# Substitutions in a minibinder against a bacterial cyclodiphosphate synthase

The target is bacterial 2-C-methyl-D-erythritol 2,4-cyclodiphosphate synthase: MIRVGIGYDLHRLKKNCRLIIGGIEINSEFGAYSHSDGDCLLHALVDAMLGAAGLGDIGEYFPDTDERFRNVGSSFFVTKTLDLINKNGFKIINMDATILLERPKLVNYKQIIKKNIANLLNISEHLVNIKAKTNEKIGEIGESLAIASYVVVLLEG

The starting binder has 67 residues: QRKYRKYTREEIERIYERAVEEYREEHGGSAANFDLVMFHNVFKKFAGRPPDEDEIEIMLELIRAYQ

This is the structural model for those sequences.
Amino acid sequence: MIRVGIGYDLHRLKKNCRLIIGGIEINSEFGAYSHSDGDCLLHALVDAMLGAAGLGDIGEYFPDTDERFRNVGSSFFVTKTLDLINKNGFKIINMDATILLERPKLVNYKQIIKKNIANLLNISEHLVNIKAKTNEKIGEIGESLAIASYVVVLLEG
Amino acid sequence: QRKYRKYTREEIERIYERAVEEYREEHGGSAANFDLVMFHNVFKKFAGRPPDEDEIEIMLELIRAYQ
């Protein structure tokens, strides 16, 4: 049986914060302002995986108020979520993602992000697709005040 | 604050060669599984910062040339 999940996340950008996308630190003047590492791509991925499995959303499993997760990298959430969906009899077919970020350009980072996510999910790279878009200088994303990500995941099981 | 010296291609290639040699020593003489993520981590450790767009392009070229 094929199942689909979608995830979405957004973070405010600020100077002197690290920009981590898909578990990869990007060289950038601005980064995500967050209690966590601010990795909206991995957060959206967790959200999509849980959605496809019918298991709820990221906040139900990794709430901001839980001290166990303070300063925990988002890759940990991905790994735990993968274990959970596997235990529930699901297997990842593929995923597709769109990152909305005005700057810096992500064209040269897509391959390393793709490789890292494939490693985290223990799937082939060709099953992970990463798209990057600006917001044409419009709105919070277009003014470099925010980064957002959408992720779609297909499961089988 | 983005004050840093860019690494030259030659410097990045030296980092690559050293990282691959260390990887082989730990993996039975093979570097077949040394990848861009590992190279990125080694660069960050050596440089104290992530590679910029130009530097990661060089890293991509090195990975492709030797695989």

The site combines a helical stretch of the target (N108, Y109, Q111, I112, K115, N116 and N119) with loop residues I24 to N27, P104 and K105. The binder faces it with helices 2 and 3 and nearby loops. Every structure here is predicted, and every binding outcome is computed from those structures rather than measured.

Each round alters the incumbent, the best design so far, beginning with the starting binder. Substitutions always refer to the binder.

## Round 1: L36N and E53F

Q: Binder L36, in helix 2, packs against target I112. Binder E53, in helix 3, touches target N108 and hydrogen-bonds to it through its own backbone. Would L36N with E53F be worth keeping?

A: No, predicted binding declines sharply, and the pair is dropped. The model cannot place the variant reliably. A polar amide may suit I112 poorly, or a bulky ring may crowd N108, but the two effects cannot be separated.

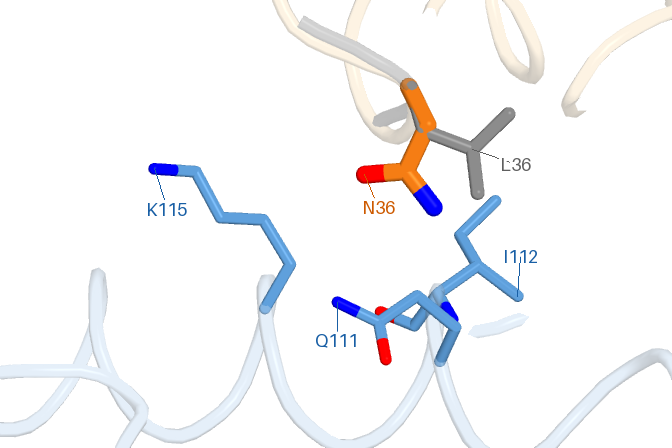
L36N is overlaid on the earlier pose near target Q111, I112 and K115, with the old side chain gray, the new one orange and target residues blue. Each close-up shows one of several predicted models, with close polar atoms joined by dashes; the description keeps to bonds found in a majority of the models.

## Round 2: I56A

Q: Binder I56, in helix 3, rests against target N108, Y109 and I112. The claim is that I56A makes a better binder. Agree or disagree?

A: Agree, it is predicted to bind better and becomes the incumbent. A56 touches only Y109, but the backbone of binder E53 gains a hydrogen bond to Y109, and binder K44 now packs against target E25. Less bulk probably lets the surrounding residues settle closer.

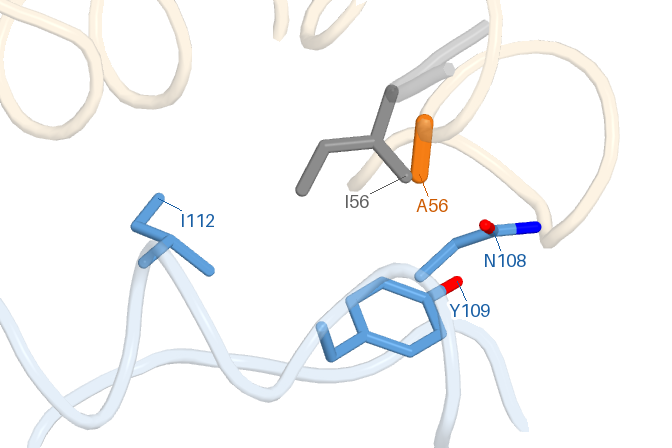
I56A is shown with target N108, Y109 and I112.

## Round 3: A56N

Q: Binder A56 touches target Y109. Is A56N likely to reinforce the interaction?

A: No, the predicted interaction is severely undermined, with no dependable pose, so alanine stays. Asparagine is larger and polar, and may find no hydrogen-bond partners in this snug spot.

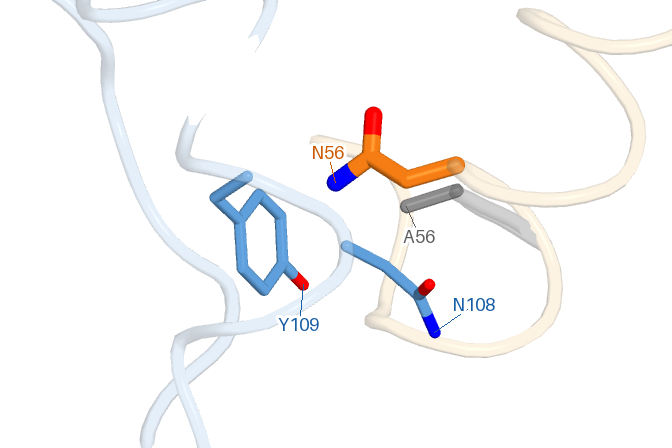
A56N is overlaid on the earlier pose beside target N108 and Y109.

## Round 4: L36F and D52K

Q: Binder L36 now contacts target Q111 and I112, while binder D52, in the loop before helix 3, touches target N27. Do L36F and D52K together hurt or help?

A: They hurt predicted binding badly and are discarded. The binder's placement becomes uncertain. The larger ring may not fit, or the charge reversal may disturb the loop, and either could be responsible.

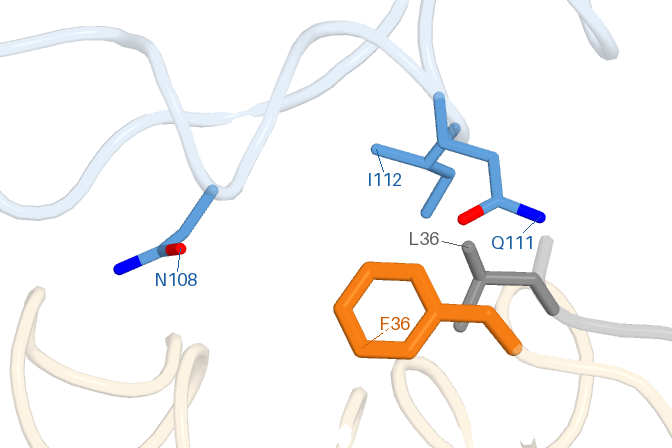
L36F is shown with target N108, Q111 and I112.

## Round 5: V42A

Q: Binder V42, in helix 2, has no consistent contact with the target. How does V42A compare with the incumbent in affinity?

A: It outperforms the incumbent in the prediction and is carried forward. A42 also stays clear of the target, so contacts do not explain the gain. Alanine's preference for helices might contribute.

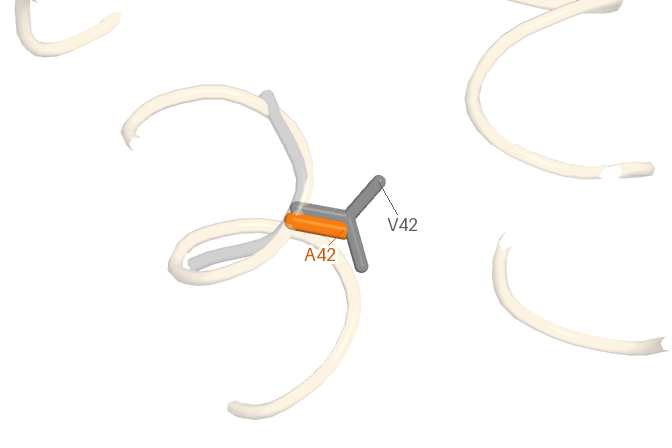
V42A is shown, with no target residue close enough to draw.

## Round 6: H40V

Q: Binder H40, in helix 2, packs against target I24 and I112 and hydrogen-bonds to the backbone of target E25. What is H40V likely to do to binding?

A: It is predicted to diminish it greatly, so histidine stays. No trustworthy pose emerges. Valine's side chain cannot form the hydrogen bond and is probably too short to bridge the target's loop and helix.

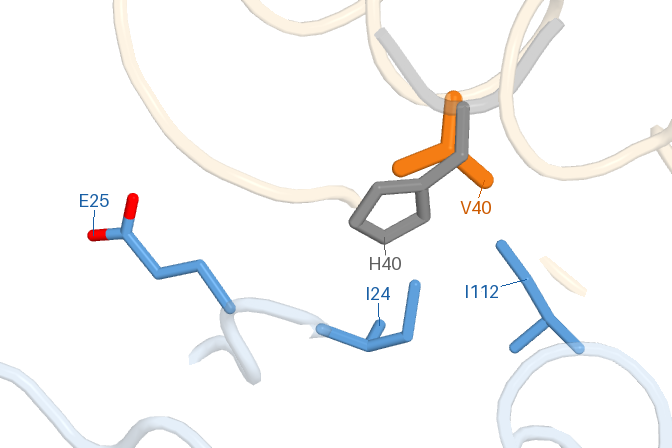
H40V is overlaid on the earlier pose near target I24, E25 and I112.

## Round 7: D52E and A56L

Q: Binder D52 touches target N27, and its backbone hydrogen-bonds to target Y109, which binder A56 also contacts. Would D52E with A56L be worth adopting?

A: No, modelled binding falls steeply, and neither is kept. E52 only grazes N27 and Y109, while L56 still meets Y109. Binder E53 packs against target N108 but loses its hydrogen bonds to K105, N108 and Y109. Added bulk may displace the start of helix 3, though this round cannot say which substitution does so.

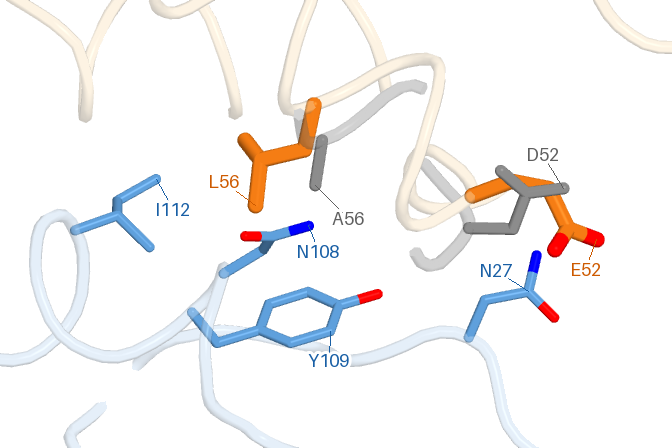
D52E and A56L are shown with target N27, N108, Y109 and I112.

## Round 8: H40Y and L62V

Q: Binder H40 bridges target I24 and I112 and bonds to the E25 backbone, while binder L62, in helix 3, makes no regular target contact. The claim is that H40Y with L62V beats the incumbent. Agree or disagree?

A: Agree, predicted binding improves, and both are carried forward. Y40 keeps histidine's contacts and adds target Y109, while V62 remains off the interface. Binder D35 gains a hydrogen bond to target N119, and binder D52 loses its bond to Y109. A larger ring that can still donate a hydrogen bond plausibly fills the space better, but V62 may also contribute.

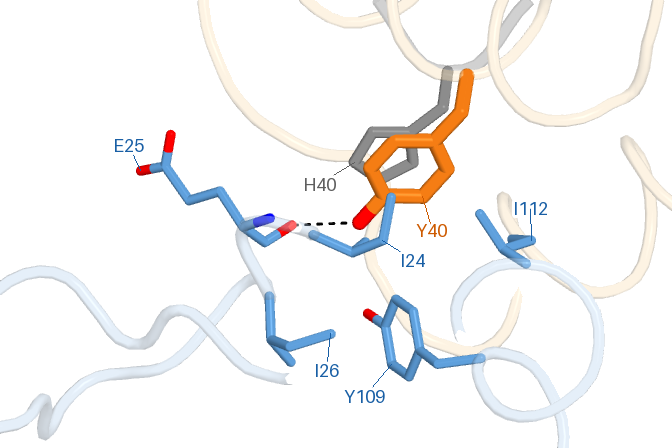
H40Y is shown with target I24, E25, I26, Y109 and I112.

## Round 9: K6R

Q: Binder K6 lies in a loop near the N-terminus, with no lasting target contact. Is K6R likely to reinforce the interaction?

A: No, the prediction leaves it about as it is, and K6 stays. Arginine preserves the charge and makes no contact either. The bond from binder D35 to target N119 disappears, suggesting that it matters little.

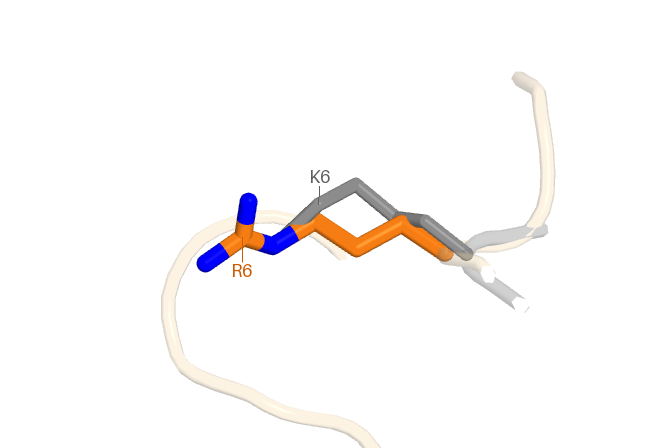
K6R is shown, with no target residue within drawing range.

## Round 10: Y66N

Q: Binder Y66, at the end of helix 3, does not steadily touch the target. Does Y66N hurt or help?

A: Neither, according to the model, so the incumbent stands. N66 is also off the interface, where the ring seems dispensable.

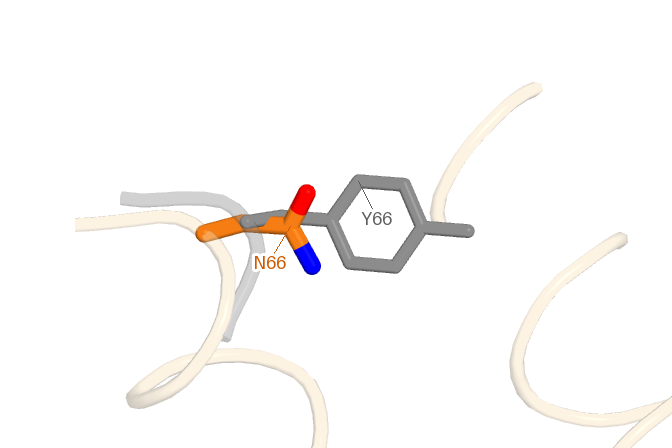
Y66N is shown, with no target residue near enough to include.

## Round 11: Y7L

Q: Binder Y7, in the N-terminal loop, has no regular partner on the target. How does Y7L compare with the incumbent in affinity?

A: Its predicted affinity is a close match, and it is not adopted. Leucine finds no partner either, which probably explains the tie.

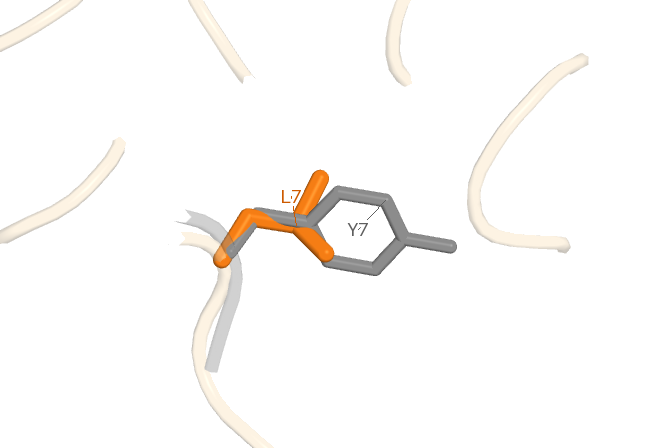
Y7L is shown, with no target residue close enough to draw.

## Round 12: V37A

Q: Binder V37, in helix 2, packs against target K115 and N116. What is V37A likely to do to binding?

A: It is expected to diminish it drastically, so valine stays. The model no longer settles on a credible complex. Valine's two methyl groups probably supply packing against the target helix, including the hydrocarbon stem of K115, that alanine cannot.

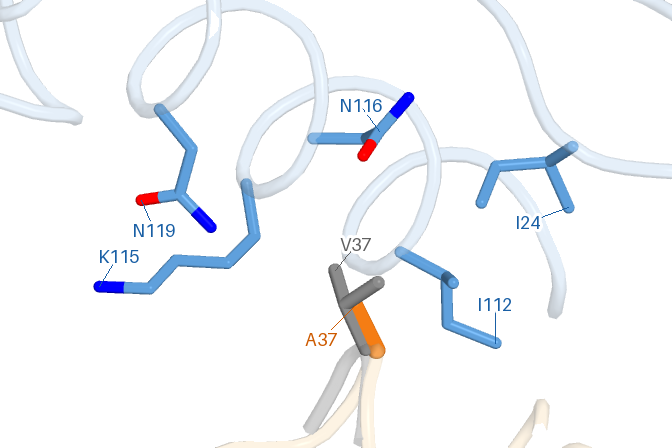
V37A is overlaid on the earlier pose near target I24, I112, K115, N116 and N119.

## Round 13: I63Y

Q: Binder I63, in helix 3, makes no sustained target contact. Would I63Y be worth keeping?

A: Yes, computed binding improves, and this becomes the incumbent. Y63 makes no sustained contact either, so the interface offers no direct explanation. An effect on the binder's own packing is possible.

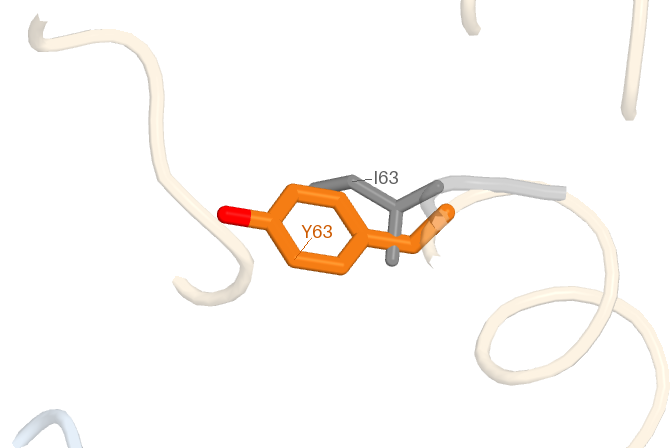
I63Y is shown, with no target residue within drawing range.

## Round 14: M38N

Q: Binder M38, in helix 2, has no consistent target contact. The claim is that M38N makes a better binder. Agree or disagree?

A: Disagree, it is predicted to be about equal, and M38 stays. N38 does not engage the target either, which is presumably why a polar group is tolerated.

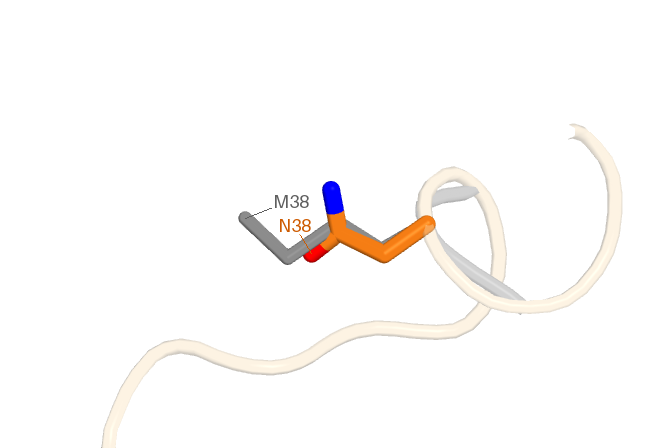
M38N is shown, with no target residue near enough to include.

## Round 15: Y66N

Q: Binder Y66 is still off the interface, but the incumbent now carries Y63 about a helical turn away. Is Y66N likely to reinforce the interaction in this setting?

A: No, the modelled interaction is again essentially unchanged, and Y66 stays. N66 gains no target contact, and the new neighbor seems to make no difference to it.

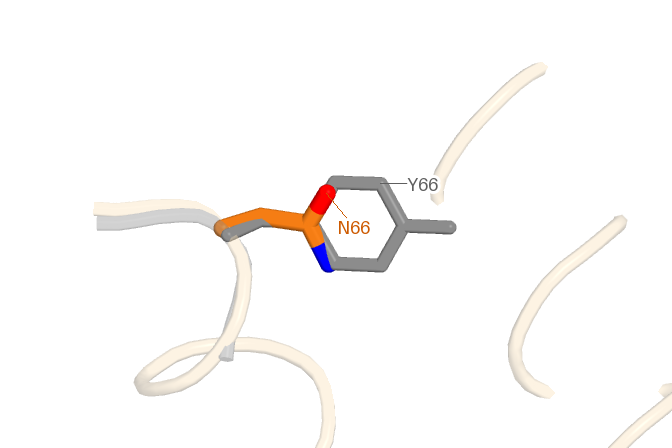
Y66N is shown, with no target residue close enough to draw.

## Round 16: A56L

Q: Binder A56 now sits against target N108 and Y109. Does A56L on its own hurt or help?

A: It hurts predicted binding and is set aside. L56 touches the same two residues, but binder E53 loses its packing against target P104 and K105 and its hydrogen bond to the K105 backbone. Leucine probably wedges helix 3 outward. This fits alanine's advantage over isoleucine and asparagine, which are also larger.

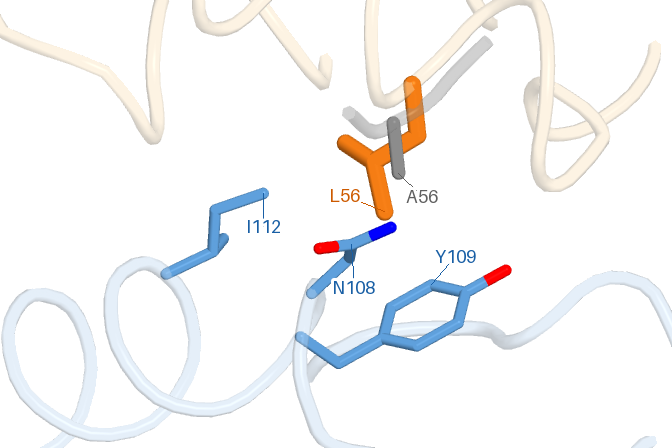
A56L is shown with target N108, Y109 and I112.

## Round 17: P50A

Q: Binder P50, in the loop between helices 2 and 3, lies against target E25, I26 and N27, and its backbone hydrogen-bonds to N27. How does P50A compare with the incumbent in affinity?

A: The two are closely matched in the prediction, so proline stays. A50 loses I26 but keeps the other contacts, including the hydrogen bond. The backbone seems to matter more here than the ring.

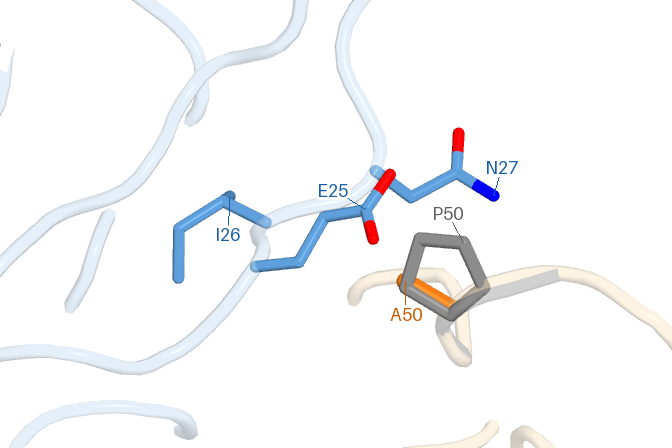
P50A is shown with target E25, I26 and N27.

## Round 18: E53W

Q: Binder E53 packs against target P104 and K105 and hydrogen-bonds to the K105 backbone, while its own backbone bonds to target N108 and Y109. What is E53W likely to do to binding?

A: It is predicted to diminish it, and glutamate stays. W53 keeps the bonds to N108 and Y109 and packs against target K105, V107 and N108, but loses P104 and the bond to K105. The new packing apparently cannot replace what a flexible, hydrogen-bonding carboxylate provides.

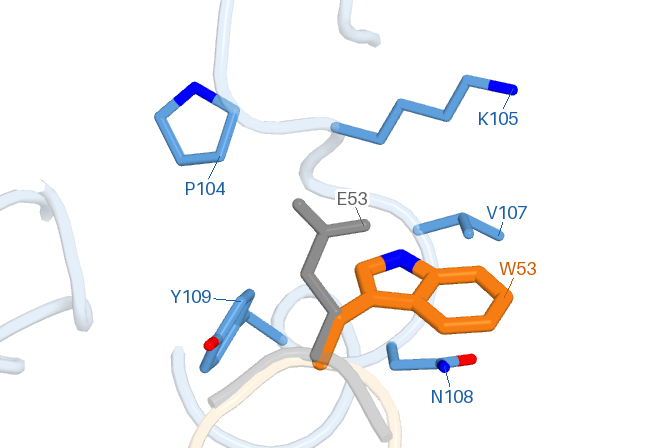
E53W is shown with target P104, K105, V107, N108 and Y109.

## Round 19: R64T

Q: Binder R64, late in helix 3, hydrogen-bonds to target Q111. Would R64T be worth keeping?

A: Not especially, since predicted binding barely changes, and R64 stays. T64 loses touch with the target, while binder L60 gains a contact with target I112. The lost bond may be worth little, or the new packing may offset it.

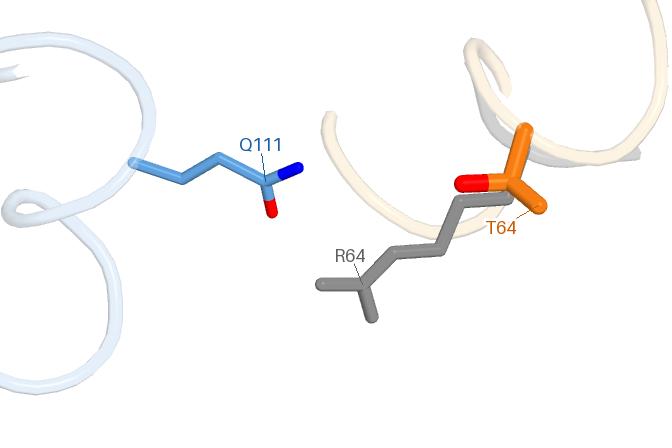
R64T is shown with target Q111.

## The best design

The best design comes from round 13 and carries H40Y, V42A, I56A, L62V and I63Y. It is predicted to bind far better than the starting binder, with a confidently modelled interface.

Its sequence is: QRKYRKYTREEIERIYERAVEEYREEHGGSAANFDLVMFYNAFKKFAGRPPDEDEAEIMLEVYRAYQ

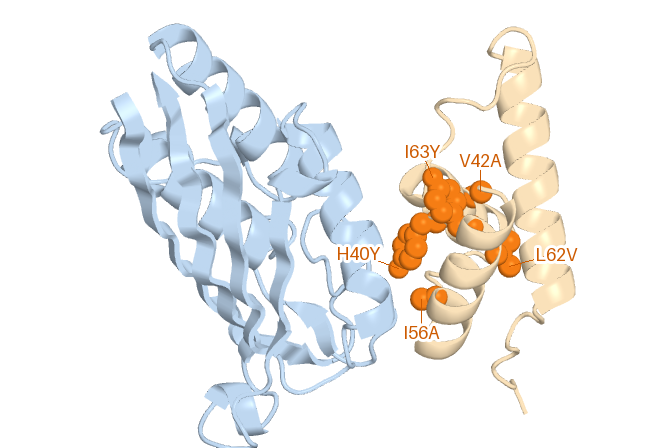
The whole final complex shows the target in pale blue, the binder in pale orange and the side chains that differ from the start as orange spheres.

## What this target wants

On binder helix 2, the predictions favor valine over alanine at 37, against target K115 and N116. At 40 they favor a ring that donates a hydrogen bond, spanning target I24 and I112 and reaching the E25 backbone. Histidine and tyrosine both do this, whereas valine fares badly. Binder L36 covers target Q111 and I112, though its replacements were tested only in pairs. Binder K44 forms a salt bridge with target E25 but was never varied.

Binder positions 50 to 53 hold target N27, N108 and Y109 largely through backbone hydrogen bonds. The predictions favor leaving room for these with a small alanine at 56, and keeping glutamate at 53 beside target P104 and K105. They argue against leucine, isoleucine or asparagine at 56 and tryptophan at 53.

Binder positions 6, 7, 38, 50, 64 and 66 tolerate the replacements tried. Away from the interface, the predictions also favor A42 and Y63, for reasons the contacts do not reveal.